The starting design was an 84-residue helical minibinder directed at ArsR, a DNA-binding transcriptional repressor from Pseudomonadota.

Target sequence: MDETQIISALAALAQETRLRIFRLLIRAGHDGLVVHAIAEQIAAAPATLSFHLKTLTQSGLVVARNEGRFIRYSAHYEAMTALLRYLTDHCCGGLDCQHIVDGVDPARLCPPPETNQT

Starting binder: PSKSERIRQILEEFLREIEEIKGIEIPEEVFEEAKSFTAEDGLYAVIDFGYGFLAEYYGPFSDEQAEKYNRVMNKLMRKARALF

The predicted pose of the binder on its target:
């Protein structure tokens, strides 16, 4: 991700409802959620929810998948790890924090669905 | 009218109202998709169609547009729930 994309992702998370939606999608795993399932857990007006989902999708942090007549939303774990790597790169006064960077891996953030399903 | 016909009427009304609020012309293909709905598709398919469409056409808006949009989407949800 370039710096412009990083700024967009941070701006997308800098709102209480969007942060809650993103954390909900992170917890849902690779399967994600359809909109009415998100609406059951997020108390927001329809216009507000639709706008927040569009903002999160445009930022690259959320992926919208067309499933015929409705859209399924999921967290983009590679985008999340790229954000974390950008923020921690060359930390500690320019020392290489390789073990922190190596620890931010999409597969480690979201293990296979059969181990943690809700 | 049948439950399936009522669903199609609700979706067509929804799309017409969105056209009026946004001042846009919705492609005929979207109206044709709405006409393909049946009662077997279920309540949540109708609700998710409304949300999915709004995600495509929803952009920066005034407080007035947001209130109109919320009324239209809430009307869709109420009418659909009354049928199921």
């Amino acid at each position: 991700m370039d710096e412009t994309q990083i700024i967009s992702a941070l701006a997308a998370l800098a709102q209480e409802t969007r942060l809650r939606i993103f954390r909900l999608l992170i917890r849902a795993g690779h399967d994600g959620l359809v909109v009415h399932a998100i609406a059951e857990q997020i108390a927001a007006a329809p216009a507000t929810l639709s706008f927040h989902l569009k903002t999160l999708t445009q930022s690259g942090l959320v992926v919208a998948r067309n499933e015929g007549r409705f859209i399924r939303y999921s967290a983009h774990y590679e985008a999340m790890t790229a954000l974390l790597r950008y923020l921690t790169d060359h930390c500690c006064g320019g020392l290489d924090c390789q073990h922190i960077v190596d620890g931010v891996d999409p597969a480690r953030l979201c293990p296979p669905p059969e181990t943690n399903q809700t | 009218p049948s439950k399936s016909e009522r669903i199609r009427q609700i979706l067509e009304e929804f799309l017409r109202e969105i056209e009026e609020i946004k001042g846009i012309e919705i492609p005929e293909e979207v109206f044709e998709e709405a006409k393909s709905f049946t009662a077997e598709d279920g309540l949540y398919a109708v609700i998710d169609f409304g949300y999915g469409f709004l995600a495509e056409y929803y952009g920066p808006f005034s407080d007035e547009q947001a209130e109109k949009y919320n009324r239209v989407m809430n009307k869709l949800m109420r009418k659909a729930r009354a049928l199921f």

How this design sat on ArsR was uncertain, since modelling gave it no reliable placement. All structures described here, and all gains, losses and unchanged outcomes, were computed rather than measured. Each candidate was made from, and compared with, the best design up to that point, called the parent.

## Candidate 1: Ser36

The first substitution was Ser36 to Trp, in the binder's second helix, where the serine had no known partner. The candidate was predicted to bind more weakly. The large indole brought no dependable binding mode, so no contact could explain the loss.

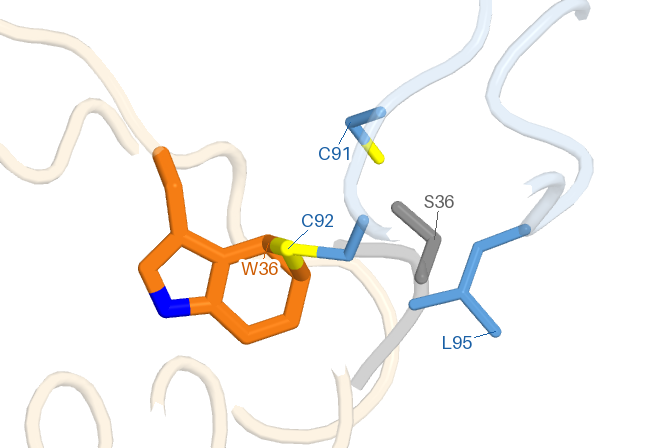
Ser36 to Trp, with the parent overlaid on the new pose, showing the old side chain in gray, the new one in orange and target Cys91, Cys92 and Leu95 in blue. Each close-up shows one of several predicted models, with close polar atoms joined by dashes; the text counts only contacts that most of the models share.

## Candidate 2: Asp41

Asp41 to His removed a negative charge, whose contacts were unknown, from the binder loop between helices 2 and 3. Weaker binding was predicted, and the binder's position remained unresolved.

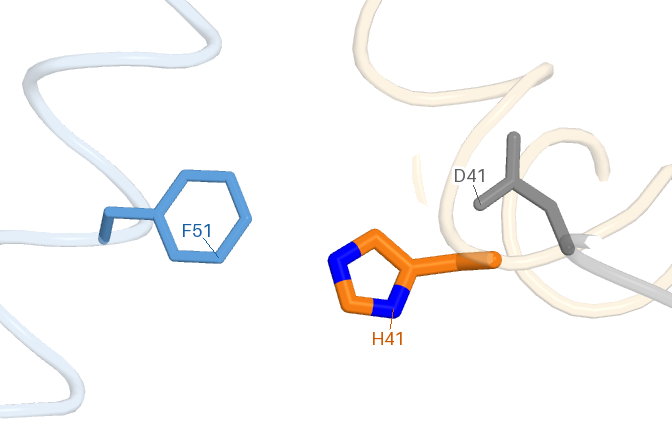
Asp41 to His near target Phe51, with the parent overlaid on the new pose.

## Candidate 3: Phe37

In the same loop, Phe37 to Asp exchanged an aromatic ring with no assignable partner for a short acid. This candidate was predicted to bind more weakly. Losing hydrophobic surface may have mattered, but the modelled complex was too uncertain to show where.

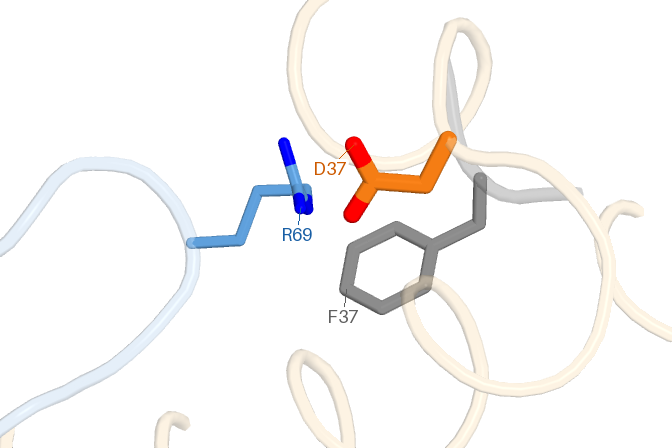
Phe37 to Asp near target Arg69, with the parent superimposed on the new pose.

## Candidate 4: Ser36 and Phe49

Ser36 to Phe in binder helix 2 came together with Phe49 to Tyr in helix 3, both at sites without established contacts. The pair was predicted to weaken binding. No trustworthy placement emerged, and the two effects could not be separated.

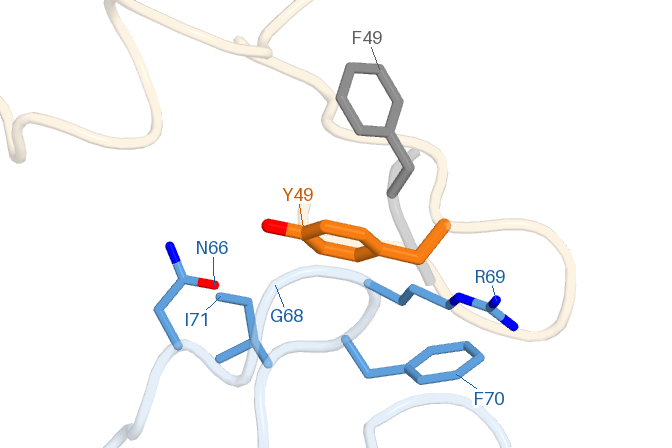
Phe49 to Tyr with target Asn66, Gly68, Arg69, Phe70 and Ile71.

## Candidate 5: Phe37

Phe37 to Glu put a longer acid in the loop of the still unplaced binder. It was predicted to bind more weakly than the parent. The shared result with aspartate suggested that negative charge suited this position poorly, although no reliable contacts backed that up.

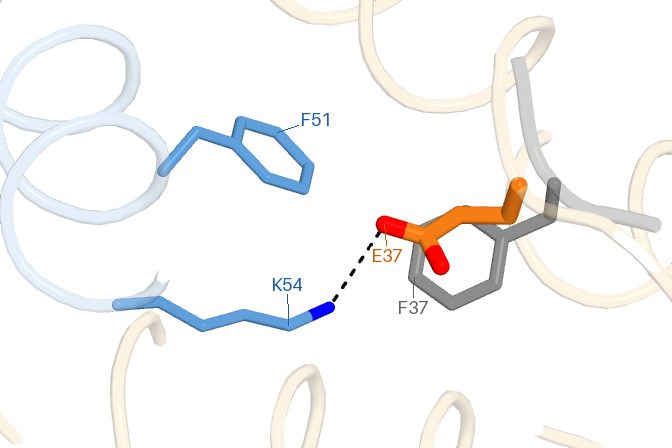
Phe37 to Glu near target Phe51 and Lys54, with the parent overlaid on the new pose.

## Candidate 6: Phe37

Phe37 to Val replaced the same ring with a small, branched hydrophobic group. Predicted binding was about the same, and the parent was retained. The placement stayed uncertain, but the three replacements together suggested that nonpolar character mattered more here than the ring itself.

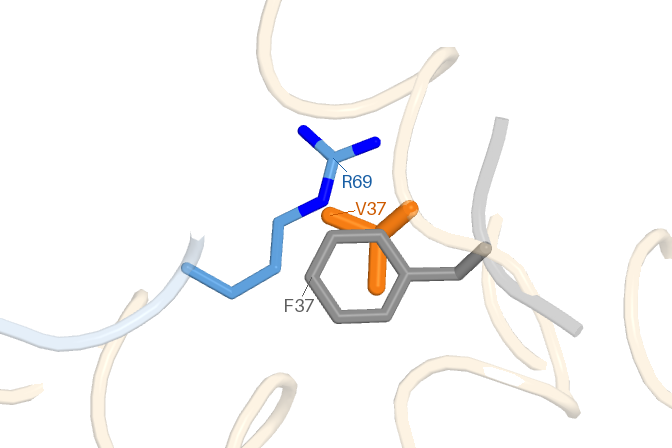
Phe37 to Val beside target Arg69.

## Candidate 7: Ala55

Ala55 to Ile enlarged a side chain in binder helix 3 whose target neighbours were undetermined. The prediction was for weaker binding. With the binder still lacking a settled orientation, the cause was unclear.

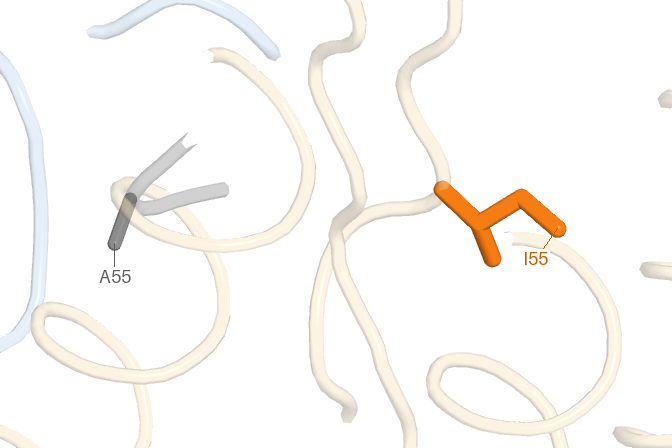
Ala55 to Ile, with the parent overlaid on the new pose and no target residue near enough to draw.

## Candidate 8: Asn70

In binder helix 4, Asn70 to Ser shortened a polar residue with no identified partner. The candidate was predicted to bind more weakly. Serine has less reach for hydrogen bonding, a possible reason that the uncertain structure could not confirm.

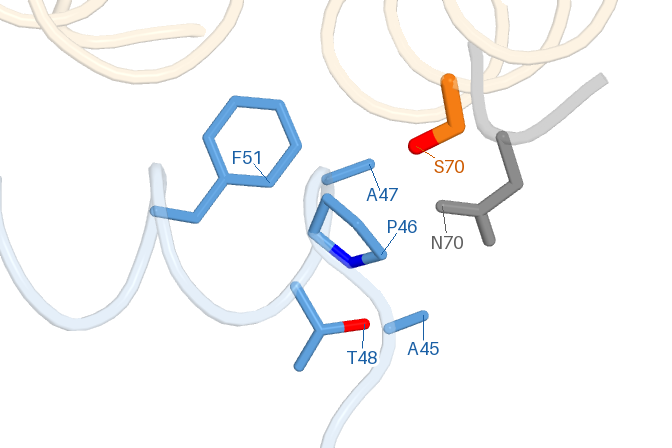
Asn70 to Ser with target Ala45, Pro46, Ala47, Thr48 and Phe51.

## Candidate 9: Glu33 and Asp48

Glu33 to Val in binder helix 2 and Asp48 to Val in helix 3 removed two acids, neither with defined contacts. Together they were predicted to weaken binding, and the complex remained ambiguous. Lost polar interactions or valine's low helix propensity could have contributed at either site.

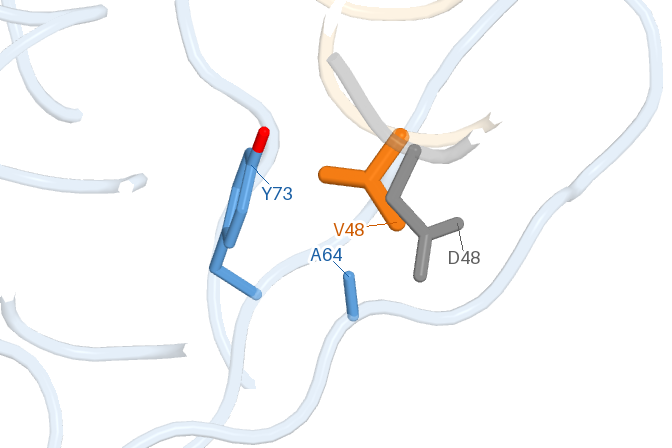
Asp48 to Val near target Ala64 and Tyr73, with the parent superimposed on the new pose.

## Candidate 10: Gly52

Gly52 to Glu added a side chain within binder helix 3, where the glycine had no known contact. This candidate was predicted to bind far more tightly and became the parent.

The binder now had a credible placement, with Glu52 lying against Ile71 on a target strand. Glutamate favors a helix much more than glycine does, and its methylene groups can cover a hydrophobic neighbour while the charged tip stays exposed. A steadier helix and added packing probably both helped.

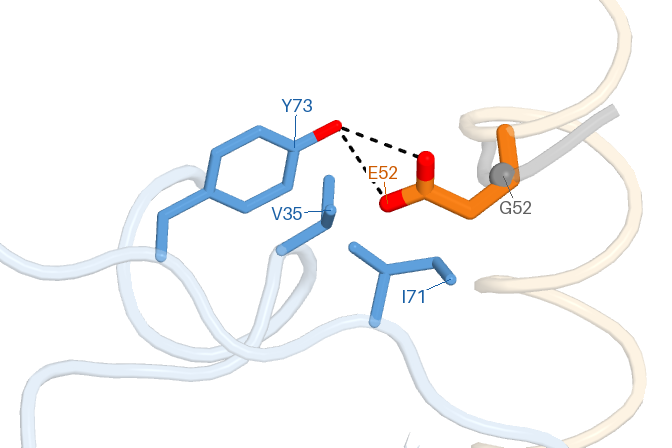
Gly52 to Glu with target Val35, Ile71 and Tyr73.

## Candidate 11: Tyr69

Tyr69 to Leu altered a residue in binder helix 4 that only grazed target Ala47. Predicted binding hardly moved, and tyrosine was kept. Leucine made the same marginal contact, suggesting that little depended on the ring or its hydroxyl in this parent.

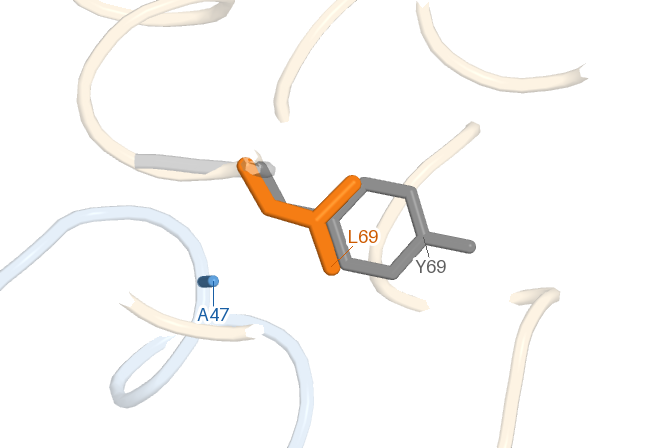
Tyr69 to Leu beside target Ala47.

## Candidate 12: Ala55

Ala55 to Ile was tried again, now in the binder carrying Glu52, where the alanine rested against target Ser50. The result was predicted to bind far more tightly, and the substitution was carried forward.

Isoleucine reached across Ser50, Leu53 and Lys54 on a target helix. That broader packing apparently outweighed the loss of a backbone hydrogen bond between binder Tyr51 and target Ser50. The same substitution had been unfavorable in candidate 7, so the extra bulk probably paid off only once helix 3 was seated against a surface that could receive it.

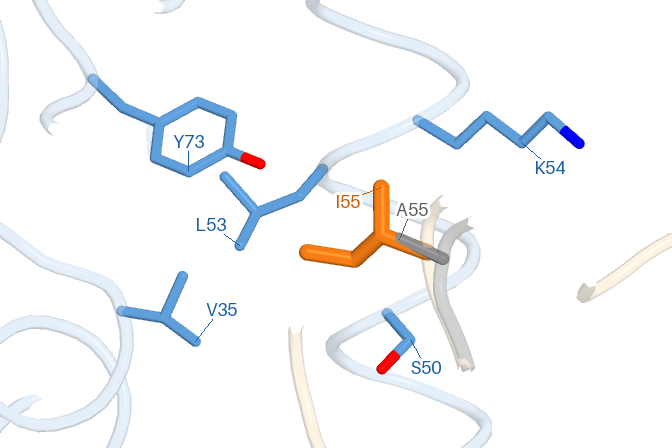
Ala55 to Ile with target Val35, Ser50, Leu53, Lys54 and Tyr73.

## Candidate 13: Tyr58

Tyr58 to Gly, in the loop after binder helix 3, removed a ring that lay against target Phe51. The candidate was predicted to bind more tightly and took over as parent.

Gly58 formed a backbone hydrogen bond with target Lys54, while binder Pro60 picked up the contact with Phe51. Glycine's conformational freedom, often a liability within a helix, may have let this loop fit the target more closely.

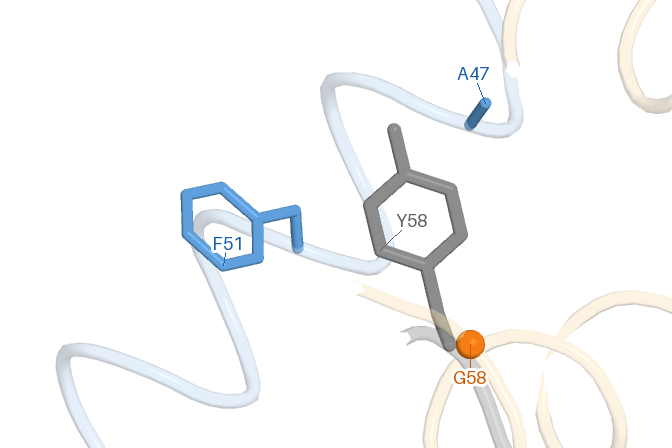
Tyr58 to Gly with target Ala47 and Phe51.

## Candidate 14: Lys35

Lys35 to Arg preserved the charge at a site in binder helix 2 that had no lasting contact with ArsR. No appreciable change in binding was predicted, so lysine stayed. Arginine also found no regular partner, which likely explained the result.

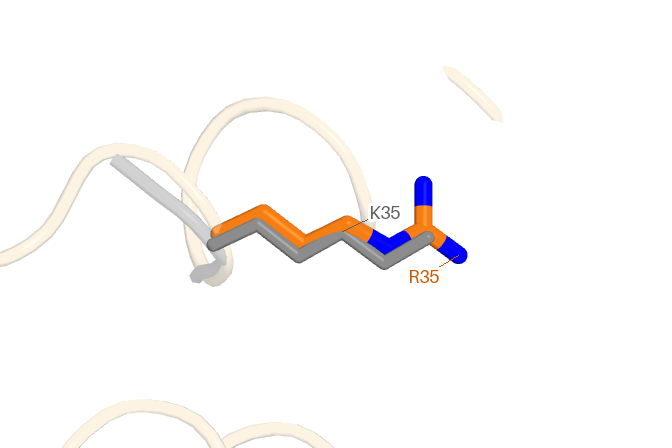
Lys35 to Arg, with no target residue near enough to draw.

## Candidate 15: Ile55

Ile55 to Tyr replaced the binder side chain covering target Ser50, Leu53 and Lys54. This version was predicted to bind more weakly and was set aside.

Tyrosine met target Leu53, Lys54 and Tyr73, with a backbone hydrogen bond to Lys54 and a hydrogen bond to Thr57, but no longer covered Ser50. Binder Tyr51 regained its backbone bond with Ser50, and binder Asn70 met target Ala45. These additions did not account for the decline. Possibly isoleucine filled a space that alanine left open, whereas the long aromatic group forced a poorer fit.

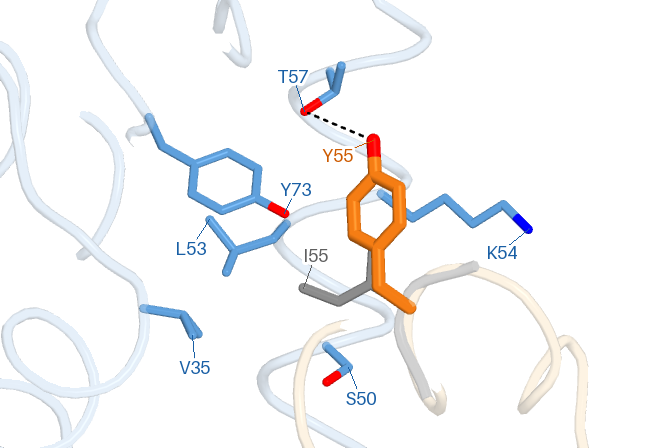
Ile55 to Tyr with target Val35, Ser50, Leu53, Lys54, Thr57 and Tyr73.

## Candidate 16: Glu33

Glu33 to Gln neutralized a residue in binder helix 2 that just brushed target Arg69. Binding was predicted to be much the same, and the parent stood. Glutamine was equally peripheral, so the nearby opposite charges had probably contributed little.

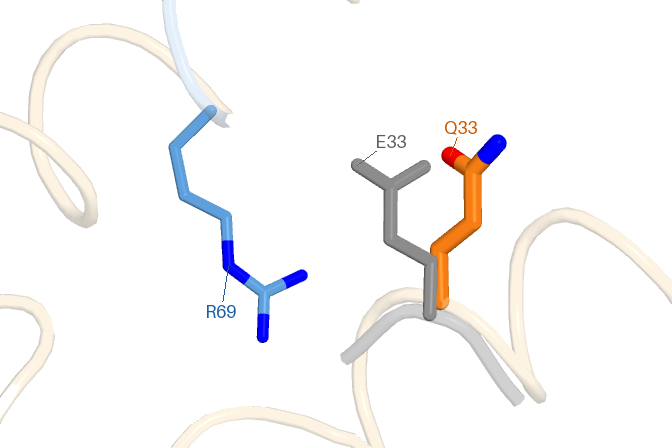
Glu33 to Gln beside target Arg69.

## Candidate 17: Ala45

Ala45 to Leu enlarged a residue in binder helix 3 that nestled against target Arg69 and Phe70. The candidate was predicted to bind about as tightly as the parent and was not adopted.

Leucine kept both partners, and binder Phe61 gained contact with target Phe51. However, target Arg69 lost its backbone hydrogen bond with binder Ser36 and its packing against binder Asp41. The gains and losses may have cancelled.

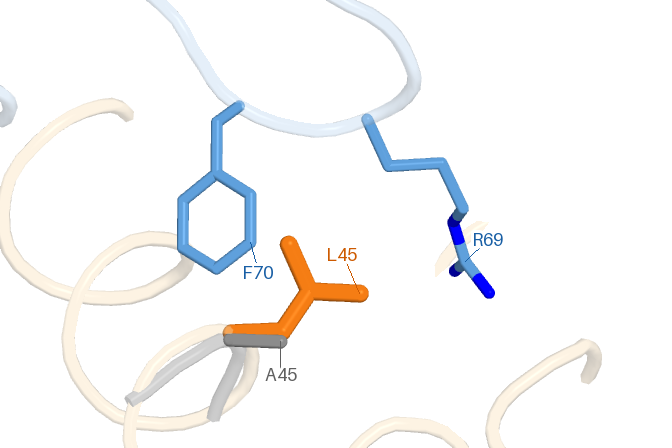
Ala45 to Leu with target Arg69 and Phe70.

## Candidate 18: Asn70

Asn70 to Leu replaced the amide in binder helix 4 that hydrogen-bonded to the backbone of target Ala47. The candidate was predicted to bind far more weakly, so asparagine remained.

Leucine leaned on target Pro46, but its side chain could not make the hydrogen bond. Since the two residues are similar in size, the loss pointed to a need for polar chemistry, with leucine perhaps covering a backbone group while leaving it unpaired. Serine's earlier result suggested that reach mattered too.

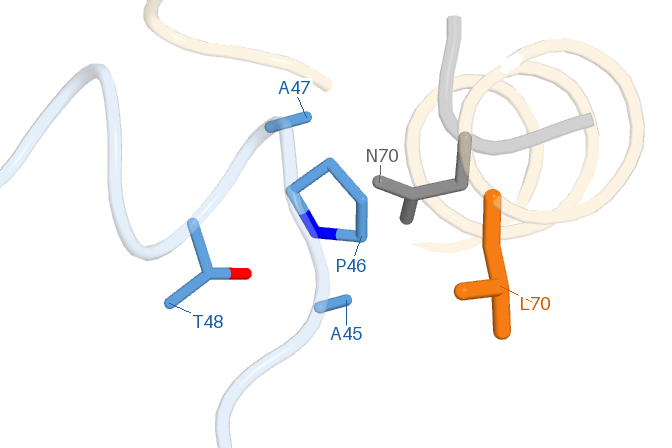
Asn70 to Leu with target Ala45, Pro46, Ala47 and Thr48.

## Candidate 19: Phe53 and Val72

Phe53 to Val in binder helix 3 and Val72 to Ala in helix 4 trimmed two residues that made no sustained contact with ArsR. The combination was predicted to bind more tightly, and both substitutions were kept.

Neither new residue engaged the target steadily. Elsewhere, binder Glu56 formed a salt bridge with target Lys54, binder Tyr69 settled onto target Ala47, and binder Phe61 replaced Pro60 against target Phe51. Repacking within the binder may have adjusted its binding face, though neither substitution could be credited alone.

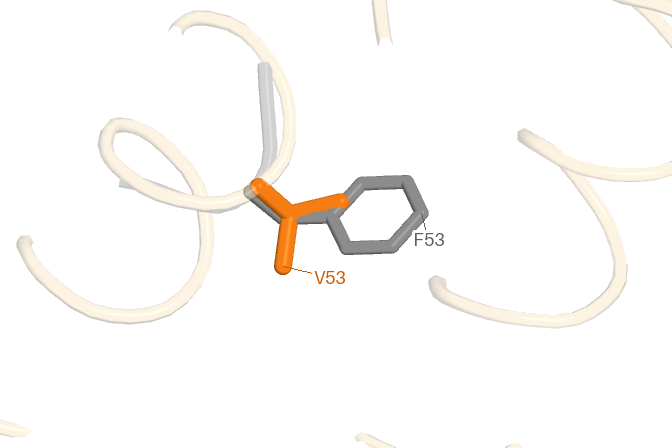
Phe53 to Val, with no target residue close enough to show.

## The best design and what ArsR favored

Candidate 19 was the best overall, predicted to bind far more tightly than the start through a confidently modelled interface. It carried Gly52 to Glu, Phe53 to Val, Ala55 to Ile, Tyr58 to Gly and Val72 to Ala.

Final binder: PSKSERIRQILEEFLREIEEIKGIEIPEEVFEEAKSFTAEDGLYAVIDFGYEVLIEYGGPFSDEQAEKYNRAMNKLMRKARALF

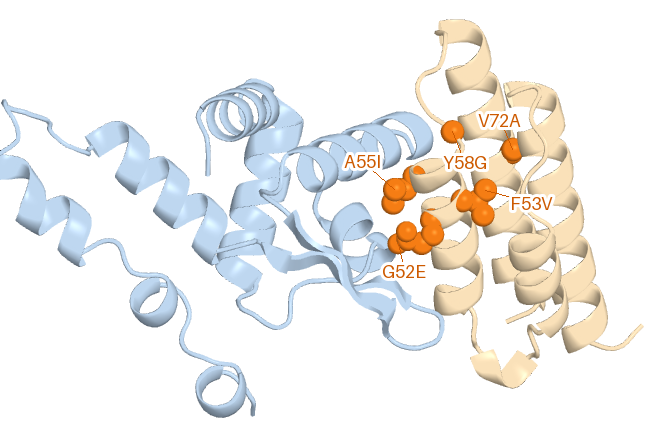
The final complex, with the target in pale blue, the binder in pale orange and the side chains that differ from the start as orange spheres.

The predictions favored an interface centred on binder helix 3. Glutamate suited position 52, where it ultimately lay against target Ile71 and Tyr73 and hydrogen-bonded to the latter. With that in place, position 55 favored a branched aliphatic side chain over target Ser50, Leu53 and Lys54. Along the same helix, Asp48 hydrogen-bonded to the backbone of target Val35 and His36, and Glu56 paired with target Lys54. Binder Tyr44 covered target His36 and Phe70, while binder Tyr51 and Leu54 met target Pro46, though these three positions were never varied.

On one flank, binder Ser36, Phe37, Asp41 and Ala45 surrounded target Arg69 with hydrogen bonds, nonpolar surface and a complementary charge. On the other, the predictions favored the amide of binder Asn70 at the backbone of target Ala47, supported by packing from binder Phe61, Tyr69 and Met73. They also favored a flexible glycine at binder position 58 and, as a pair, smaller side chains at 53 and 72.

The binder changes they argued against most clearly were leucine at 70, tyrosine at 55 and a return to glycine at 52. Acids at 37, tryptophan at 36, histidine at 41 and serine at 70 were also disfavored, but only tested before the binder had a reliable placement, and position 55 showed that such a verdict could change with the parent.